Q: The site on this bacterial DUF427 domain-containing protein mixes aromatic rings and prolines with charges of both signs. How does a 94-residue minibinder cover the greasy parts while satisfying the polar ones?

Target: MSSDKAAPPPRTITLEPAPAPVRVEFAGTTLAESDRALILREETLPPAFYIPRADVRWEALRESDRQSFCPYKGTARYWSVQVGDREAENAVWGYPEAIDAVAPIRDCVAFYWNRVDAWYLDDRRLDAPNF

Starting binder: QKLLFSYFKSEEDIEKMVEFIEENAEDIDPAEFMQFLEYQIEKFSPSQKKKLKKLLKKLVKKLKKMFKKSGGYYSQQNILSTIEAVEEILKQLQ

Predicted starting complex, target first:
Amino acid sequence: MSSDKAAPPPRTITLEPAPAPVRVEFAGTTLAESDRALILREETLPPAFYIPRADVRWEALRESDRQSFCPYKGTARYWSVQVGDREAENAVWGYPEAIDAVAPIRDCVAFYWNRVDAWYLDDRRLDAPNF
Amino acid sequence: QKLLFSYFKSEEDIEKMVEFIEENAEDIDPAEFMQFLEYQIEKFSPSQKKKLKKLLKKLVKKLKKMFKKSGGYYSQQNILSTIEAVEEILKQLQ
Repeated sequence: MSSDKAAPPPRTITLEPAPAPVRVEFAGTTLAESDRALILREETLPPAFYIPRADVRWEALRESDRQSFCPYKGTARYWSVQVGDREAENAVWGYPEAIDAVAPIRDCVAFYWNRVDAWYLDDRRLDAPNF
Repeated sequence: QKLLFSYFKSEEDIEKMVEFIEENAEDIDPAEFMQFLEYQIEKFSPSQKKKLKKLLKKLVKKLKKMFKKSGGYYSQQNILSTIEAVEEILKQLQ
């Protein structure tokens, strides 16, 4: 109450369909494969793939207690990945209660680039998260 | 702005990355920022990681002061989340 700080600056966030199917691999397992992935872009950060929950191998994921907050998206929830003896802690995030401005990502999750083994766009291996 | 996050090739870029985090701590998305930071750090030499560790420790102190002075609920939540993300990176740099 004592602070009348201005709201955070306006931020342009766009969501566009990925131009081809996206596939994510970990420990010899396909964690996600989707022809309906979205690319989220914003000025301050590199792009990210948001993959519909329906296209994700949920058998390999377990929800974590970790949360974080972004004023432009809402509260993030996290999942870890377990495949055999390999684990990727907090390798997945999503915004199940995303604010209206980014409502389409409510039904999606995203994967940390370095916490999985490989990324493919139209079956072409991606070398960096700069798509 | 996007170029700074796409390519970190020198110790000067490390300082710019840390300054960017500080400048945007009240509204940067901690989840997506963590992805980018982890990607860049994997490419760093031991010397670069040592420099980054020193700068991130100073940053955490500044962010904690910023958190205490923040009057907005969303700003406090975002700063706290950013502190937690930076502290996780510091653990990875051990």

A: It starts with helix 2 against target W93, Y112 and W113, and helix 4 beside target F69. All structures and outcomes here are computed, with no experimental confirmation. Each trial edits the reference, the best binder so far.

Q: Is D29->N + E42->Q predicted to be beneficial, detrimental or neutral?

A: Strongly detrimental. In the loop before helix 2, N29 gives up aspartate's salt bridge to target K73 and hydrogen-bonds to target S68, Y78 and Y95 in a shifted pose. Binder Q42 loses the hydrogen bond to target N114.

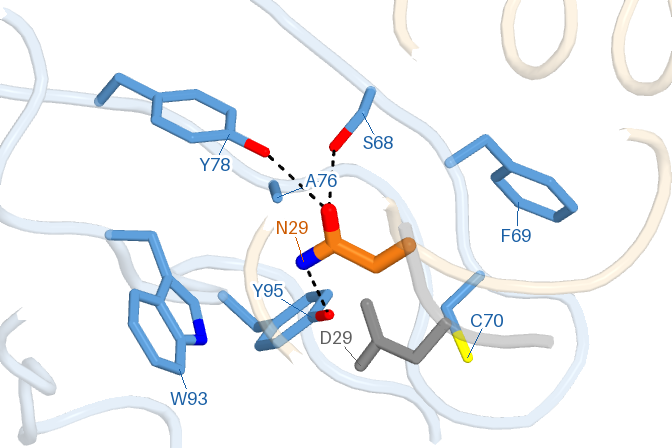
D29->N near target S68, Y78 and Y95, with the old side chain gray, the new one orange and target residues blue. Only one of the repeated predictions is pictured each time, with dashes for its possible hydrogen bonds; the text follows the consensus of the predictions, so the two can differ.

Q: Does Q35->E + Q77->H reduce predicted binding?

A: Yes, it does. E35 in helix 2 still meets target Y112 and W113, and H77 in helix 4 still meets target F69, so the contacts leave the decline unexplained.

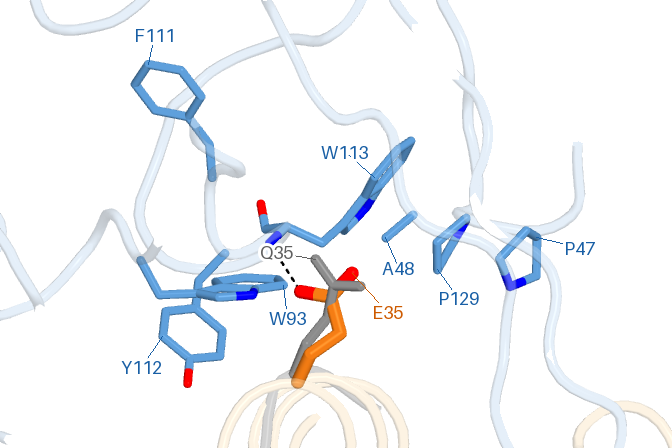
Q35->E beside target Y112 and W113.

Q: Does modelled binding survive D27->T + E32->Q intact?

A: Yes, and it improves, making this the reference. Loop residue T27 replaces a salt bridge to target R11 with a hydrogen bond. Q32 in helix 2 loses its salt bridge to target K73 but keeps target Y50 and W93. Removing a negative charge near target E42 may relieve repulsion.

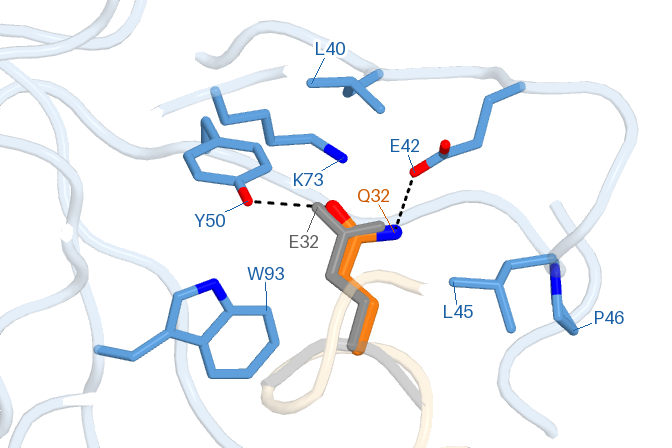
E32->Q among target E42, Y50, K73 and W93.

Q: Is D29->F + E84->P predicted to be better, worse or the same?

A: Far worse, with no reliable placement of the binder. Phenylalanine cannot pair with target K73, and proline may disrupt helix 4.

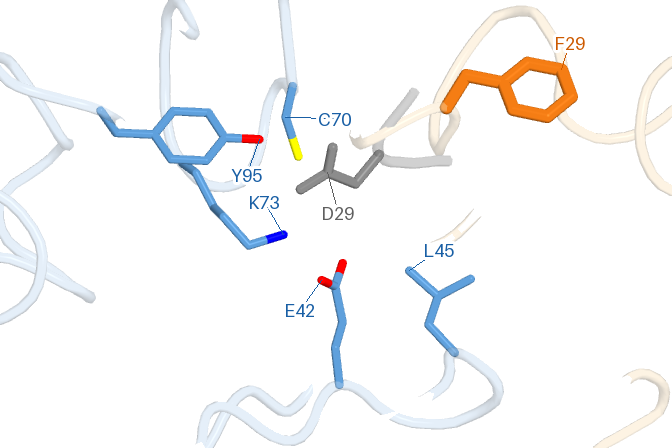
D29->F with target K73 and Y95.

Q: Imagine the reference with Q32->L + G71->Q. How does its expected affinity compare?

A: It is comparable, and the reference stays. L32 exchanges the hydrogen bond to target Y50 for packing against target E42 and L45, perhaps an even trade. Loop residue Q71 finds no lasting partner.

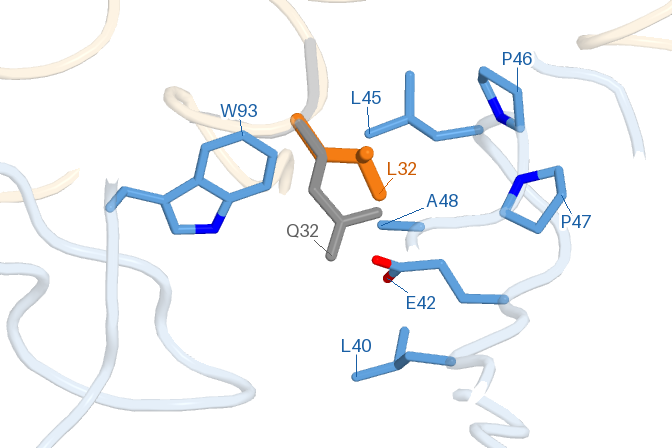
Q32->L near target E42, L45 and W93.

Q: Which predicted label fits A31->R + Q35->F + G71->D?

A: Strongly detrimental, and the pose is uncertain. A31 in helix 2 nestles against target Y78 and W93, where arginine probably lacks room. Phenylalanine also removes the polar side chain at binder position 35.

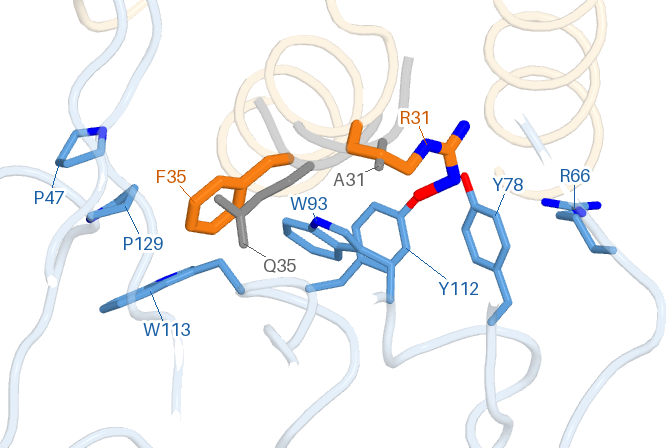
A31->R + Q35->F with target Y78, W93 and W113.

Q: Does Q35->I + F36->L lower computed binding?

A: Yes. I35 reaches more hydrophobic surface, including target W93 and P129, but loses the hydrogen bond to the target W113 backbone, which may matter more. Its neighbor L36 still touches target P46.

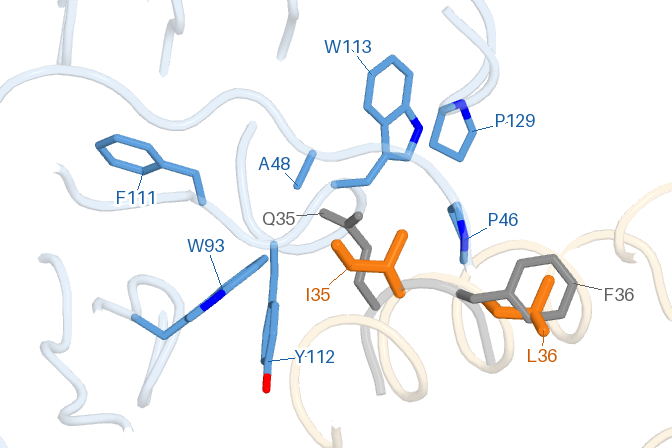
Q35->I + F36->L near target P46, W93 and W113.

Q: Is predicted binding intact after Q1->E + E42->D?

A: Yes, about unchanged, so neither edit is kept. Binder residue 1 only grazes target E43 to begin with. The shorter D42 loses the hydrogen bond to target N114, which therefore looks dispensable.

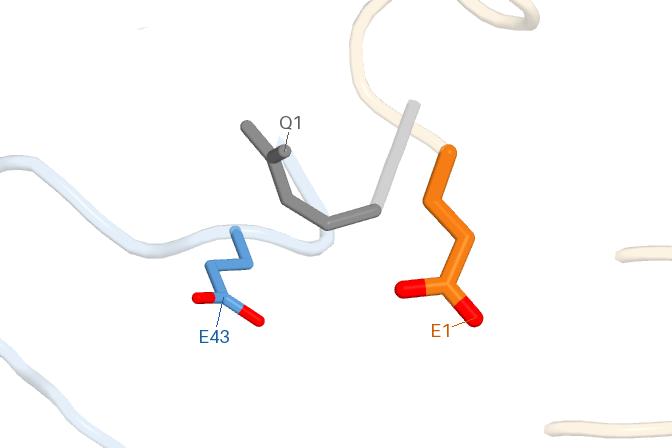
Q1->E with target E43.

Q: How does P30->N + A31->W compare with the reference in the model?

A: Far worse, without a trustworthy pose. Binder P30 normally rests on target S68, F69 and C70. Losing that ring, or forcing tryptophan into alanine's space, could unseat the start of helix 2.

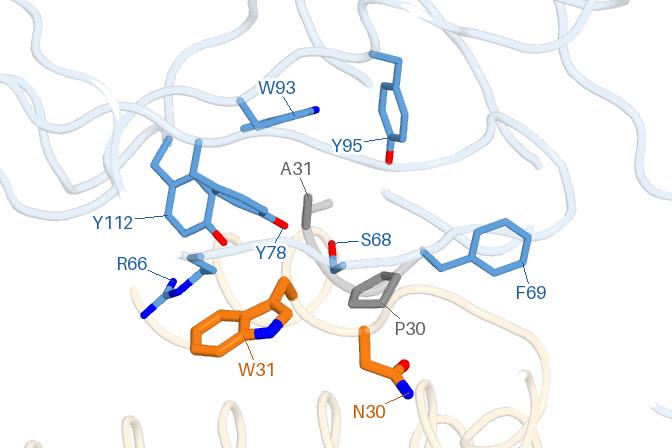
P30->N + A31->W with target S68, F69, Y78 and W93.

Q: What affinity is expected with I28->K + D29->S + Q35->R?

A: Much lower, and the binder's position is unresolved. The edits put a charge where isoleucine meets target L45, remove the acid facing target K73 and enlarge binder residue 35. Any of these could contribute.

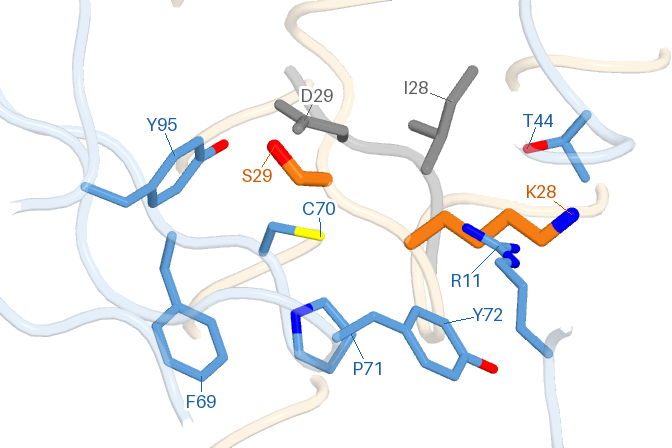
I28->K + D29->S laid onto the earlier pose, near target T44, C70 and Y95.

Q: Is E38->D + G71->L beneficial, detrimental or neutral in the prediction?

A: Detrimental. D38 in helix 2 retains its bonds to target N114 and R115, while L71 makes no stable contact. Binder P30 slips off target F69 and C70, and Q35 loses its hydrogen bond, so the shorter acid may pull the helix out of place.

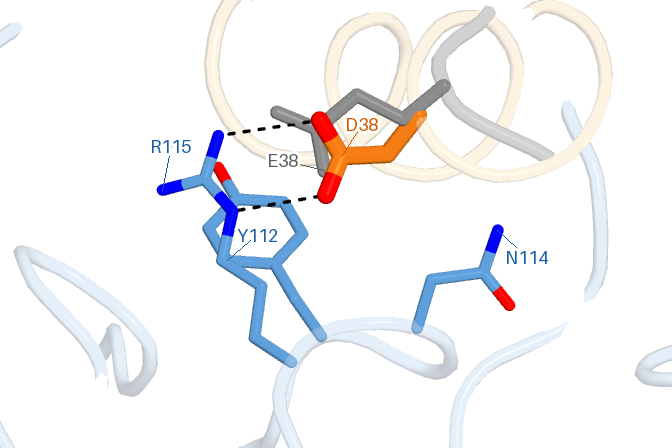
E38->D beside target N114 and R115.

Q: Does Q35->N + N78->T reduce modelled binding?

A: No, it increases it, and both edits carry forward. The shorter N35 keeps the hydrogen bond to the target W113 backbone and now lies against target W93 and Y112, possibly a snugger fit. T78 in helix 4 stays on target P71, though here it loses the bond to the target F69 backbone.

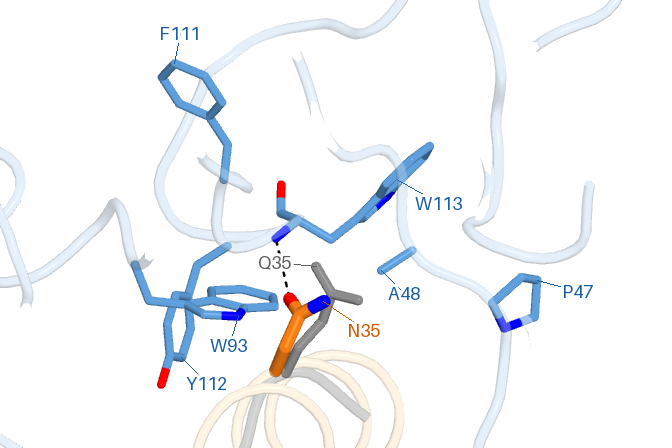
Q35->N among target W93, Y112 and W113.

Q: Does computed binding survive Q32->W + F36->L?

A: No, it weakens. In the reference, Q32 now hydrogen-bonds to the backbone of target P46 and P47. W32 keeps only the first bond and leaves target W93, while L36 loses target P129. Binder F20 and I28 also lose contacts, suggesting a disturbed fit.

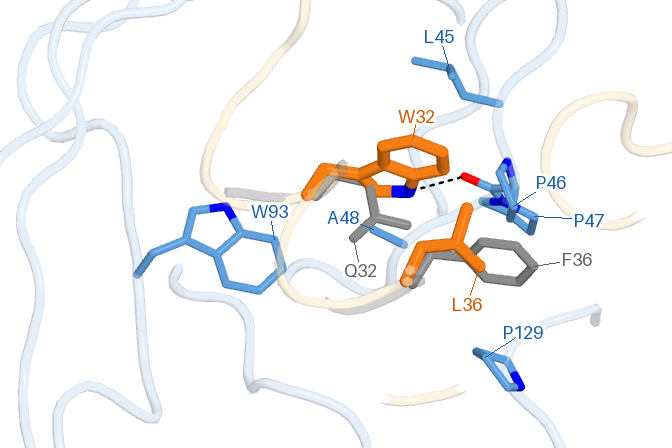
Q32->W + F36->L near target P46, P47, W93 and P129.

Q: Is A31->E + F36->V predicted to be better, worse or the same?

A: Far worse. E31 gains hydrogen bonds to target S68, Y78 and Y95, but binder P30 loses target S68 and C70, and V36 no longer reaches target P129. Crowding and a partly buried charge may outweigh the new bonds.

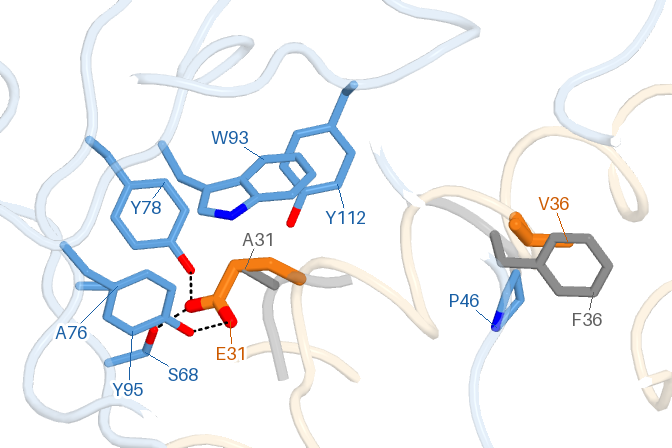
A31->E + F36->V near target P46, S68, Y78 and Y95.

Q: Imagine D29->L + Q77->R. How does the expected affinity compare?

A: It is much lower. R77 adds a hydrogen bond to target T75, but L29 loses aspartate's hold on target K73 and Y95. Every variant lacking D29 has fared very poorly, which suggests an anchor, although each carries other edits.

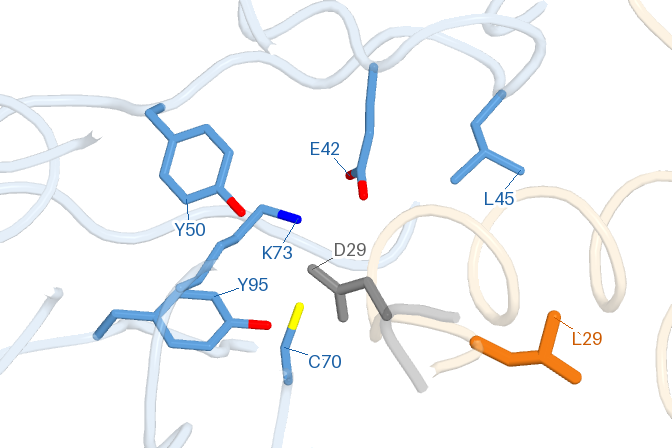
D29->L with target K73 and Y95.

Q: Which predicted label fits E26->D + A31->S?

A: Neutral, so the reference stands. Loop residue 26 only brushes target P71 either way. S31 stays against target W93 and hydrogen-bonds to target S68 and Y78. Set beside arginine, tryptophan and glutamate, serine suggests that this position needs to stay small.

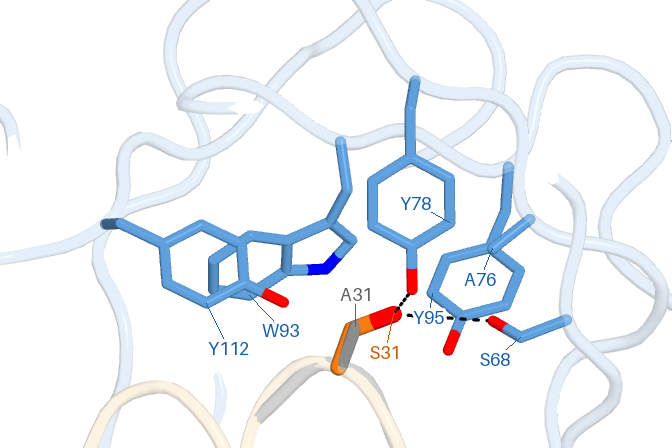
A31->S among target S68, Y78 and W93.

Q: Does N35->L + Y39->H reduce predicted binding?

A: Yes. Like isoleucine, L35 adds packing but forfeits the hydrogen bond to the target W113 backbone. Further along helix 2, the smaller H39 hydrogen-bonds to target N114 but no longer covers target W113.

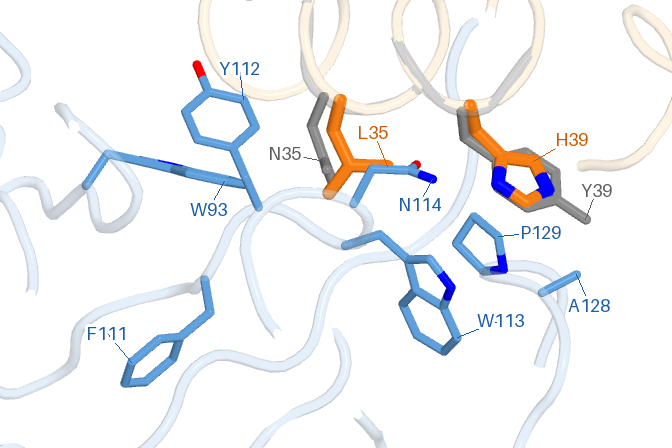
N35->L + Y39->H near target W113, N114 and P129.

Q: Does modelled binding survive M34->E + F36->Q + Y73->K intact?

A: Yes, and it improves, giving a new reference. E34 in helix 2 keeps methionine's contact with target Y112, adds a hydrogen bond to it and forms salt bridges with target R66 and R115. Q36 still touches target P46 and P129 and bonds to the latter's backbone. Binder K73 pairs backbones with target A6 as its loop engages target K5.

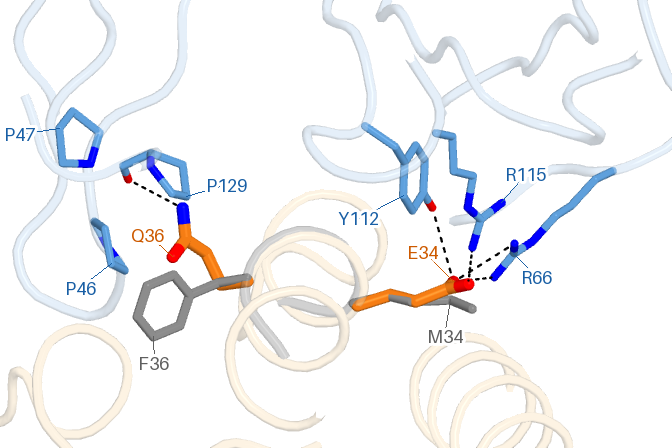
M34->E + F36->Q near target R66, Y112, R115 and P129.

Q: Is E26->A + K73->A predicted to be better, worse or the same?

A: About the same, and the reference holds. A26 remains peripheral, and the binder loop around A73 releases target K5 and A6. Those contacts seem to add little, pointing to E34, Q36 or both as the likelier source of the previous gain.

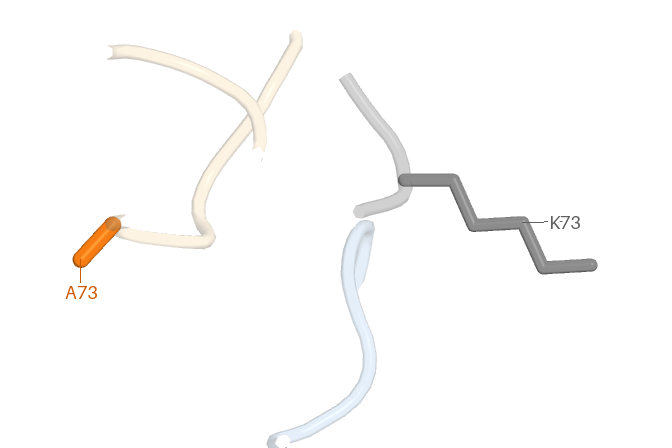
K73->A, with the old binder laid onto the new pose and no target residue close enough to draw.

Q: Which design comes out best overall?

A: The one carrying D27->T + E32->Q + M34->E + N78->T + F36->Q + Y73->K + Q35->N. It is predicted to bind far better than the start, with a confidently modelled interface.

Final binder: QKLLFSYFKSEEDIEKMVEFIEENAETIDPAQFENQLEYQIEKFSPSQKKKLKKLLKKLVKKLKKMFKKSGGKYSQQTILSTIEAVEEILKQLQ

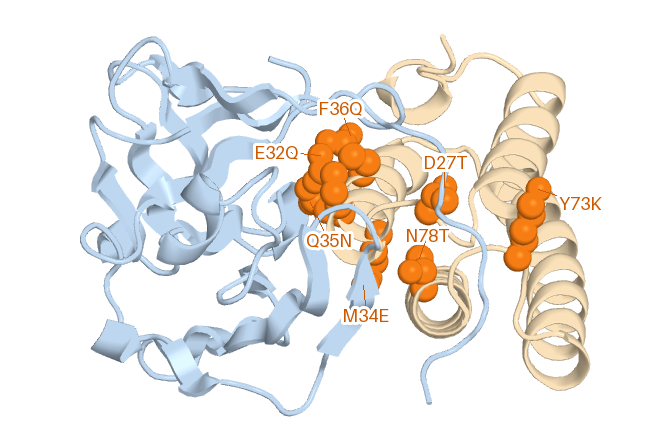
The final complex, with the target pale blue, the binder pale orange and the changed side chains as orange spheres.

Q: What does this target want from a binder?

A: The predictions favor a close-fitting helix 2 with well-placed polar groups, though edits made together leave individual roles inferred. On the binder, they favor aspartate at 29 for target K73 and Y95, the existing proline at 30, and alanine or serine at 31 against target W93. Position 32 suits an uncharged, medium-sized side chain. Glutamates at 34 and 38 complement the target's arginines, amides at 35 and 36 bond to its backbone at W113 and P129, and tyrosine at 39 covers target W113.

They disfavor replacing D29, adding bulk at 31 or 32, putting small hydrophobic side chains at 36, and trading the hydrogen bond at 35 for more greasy contact.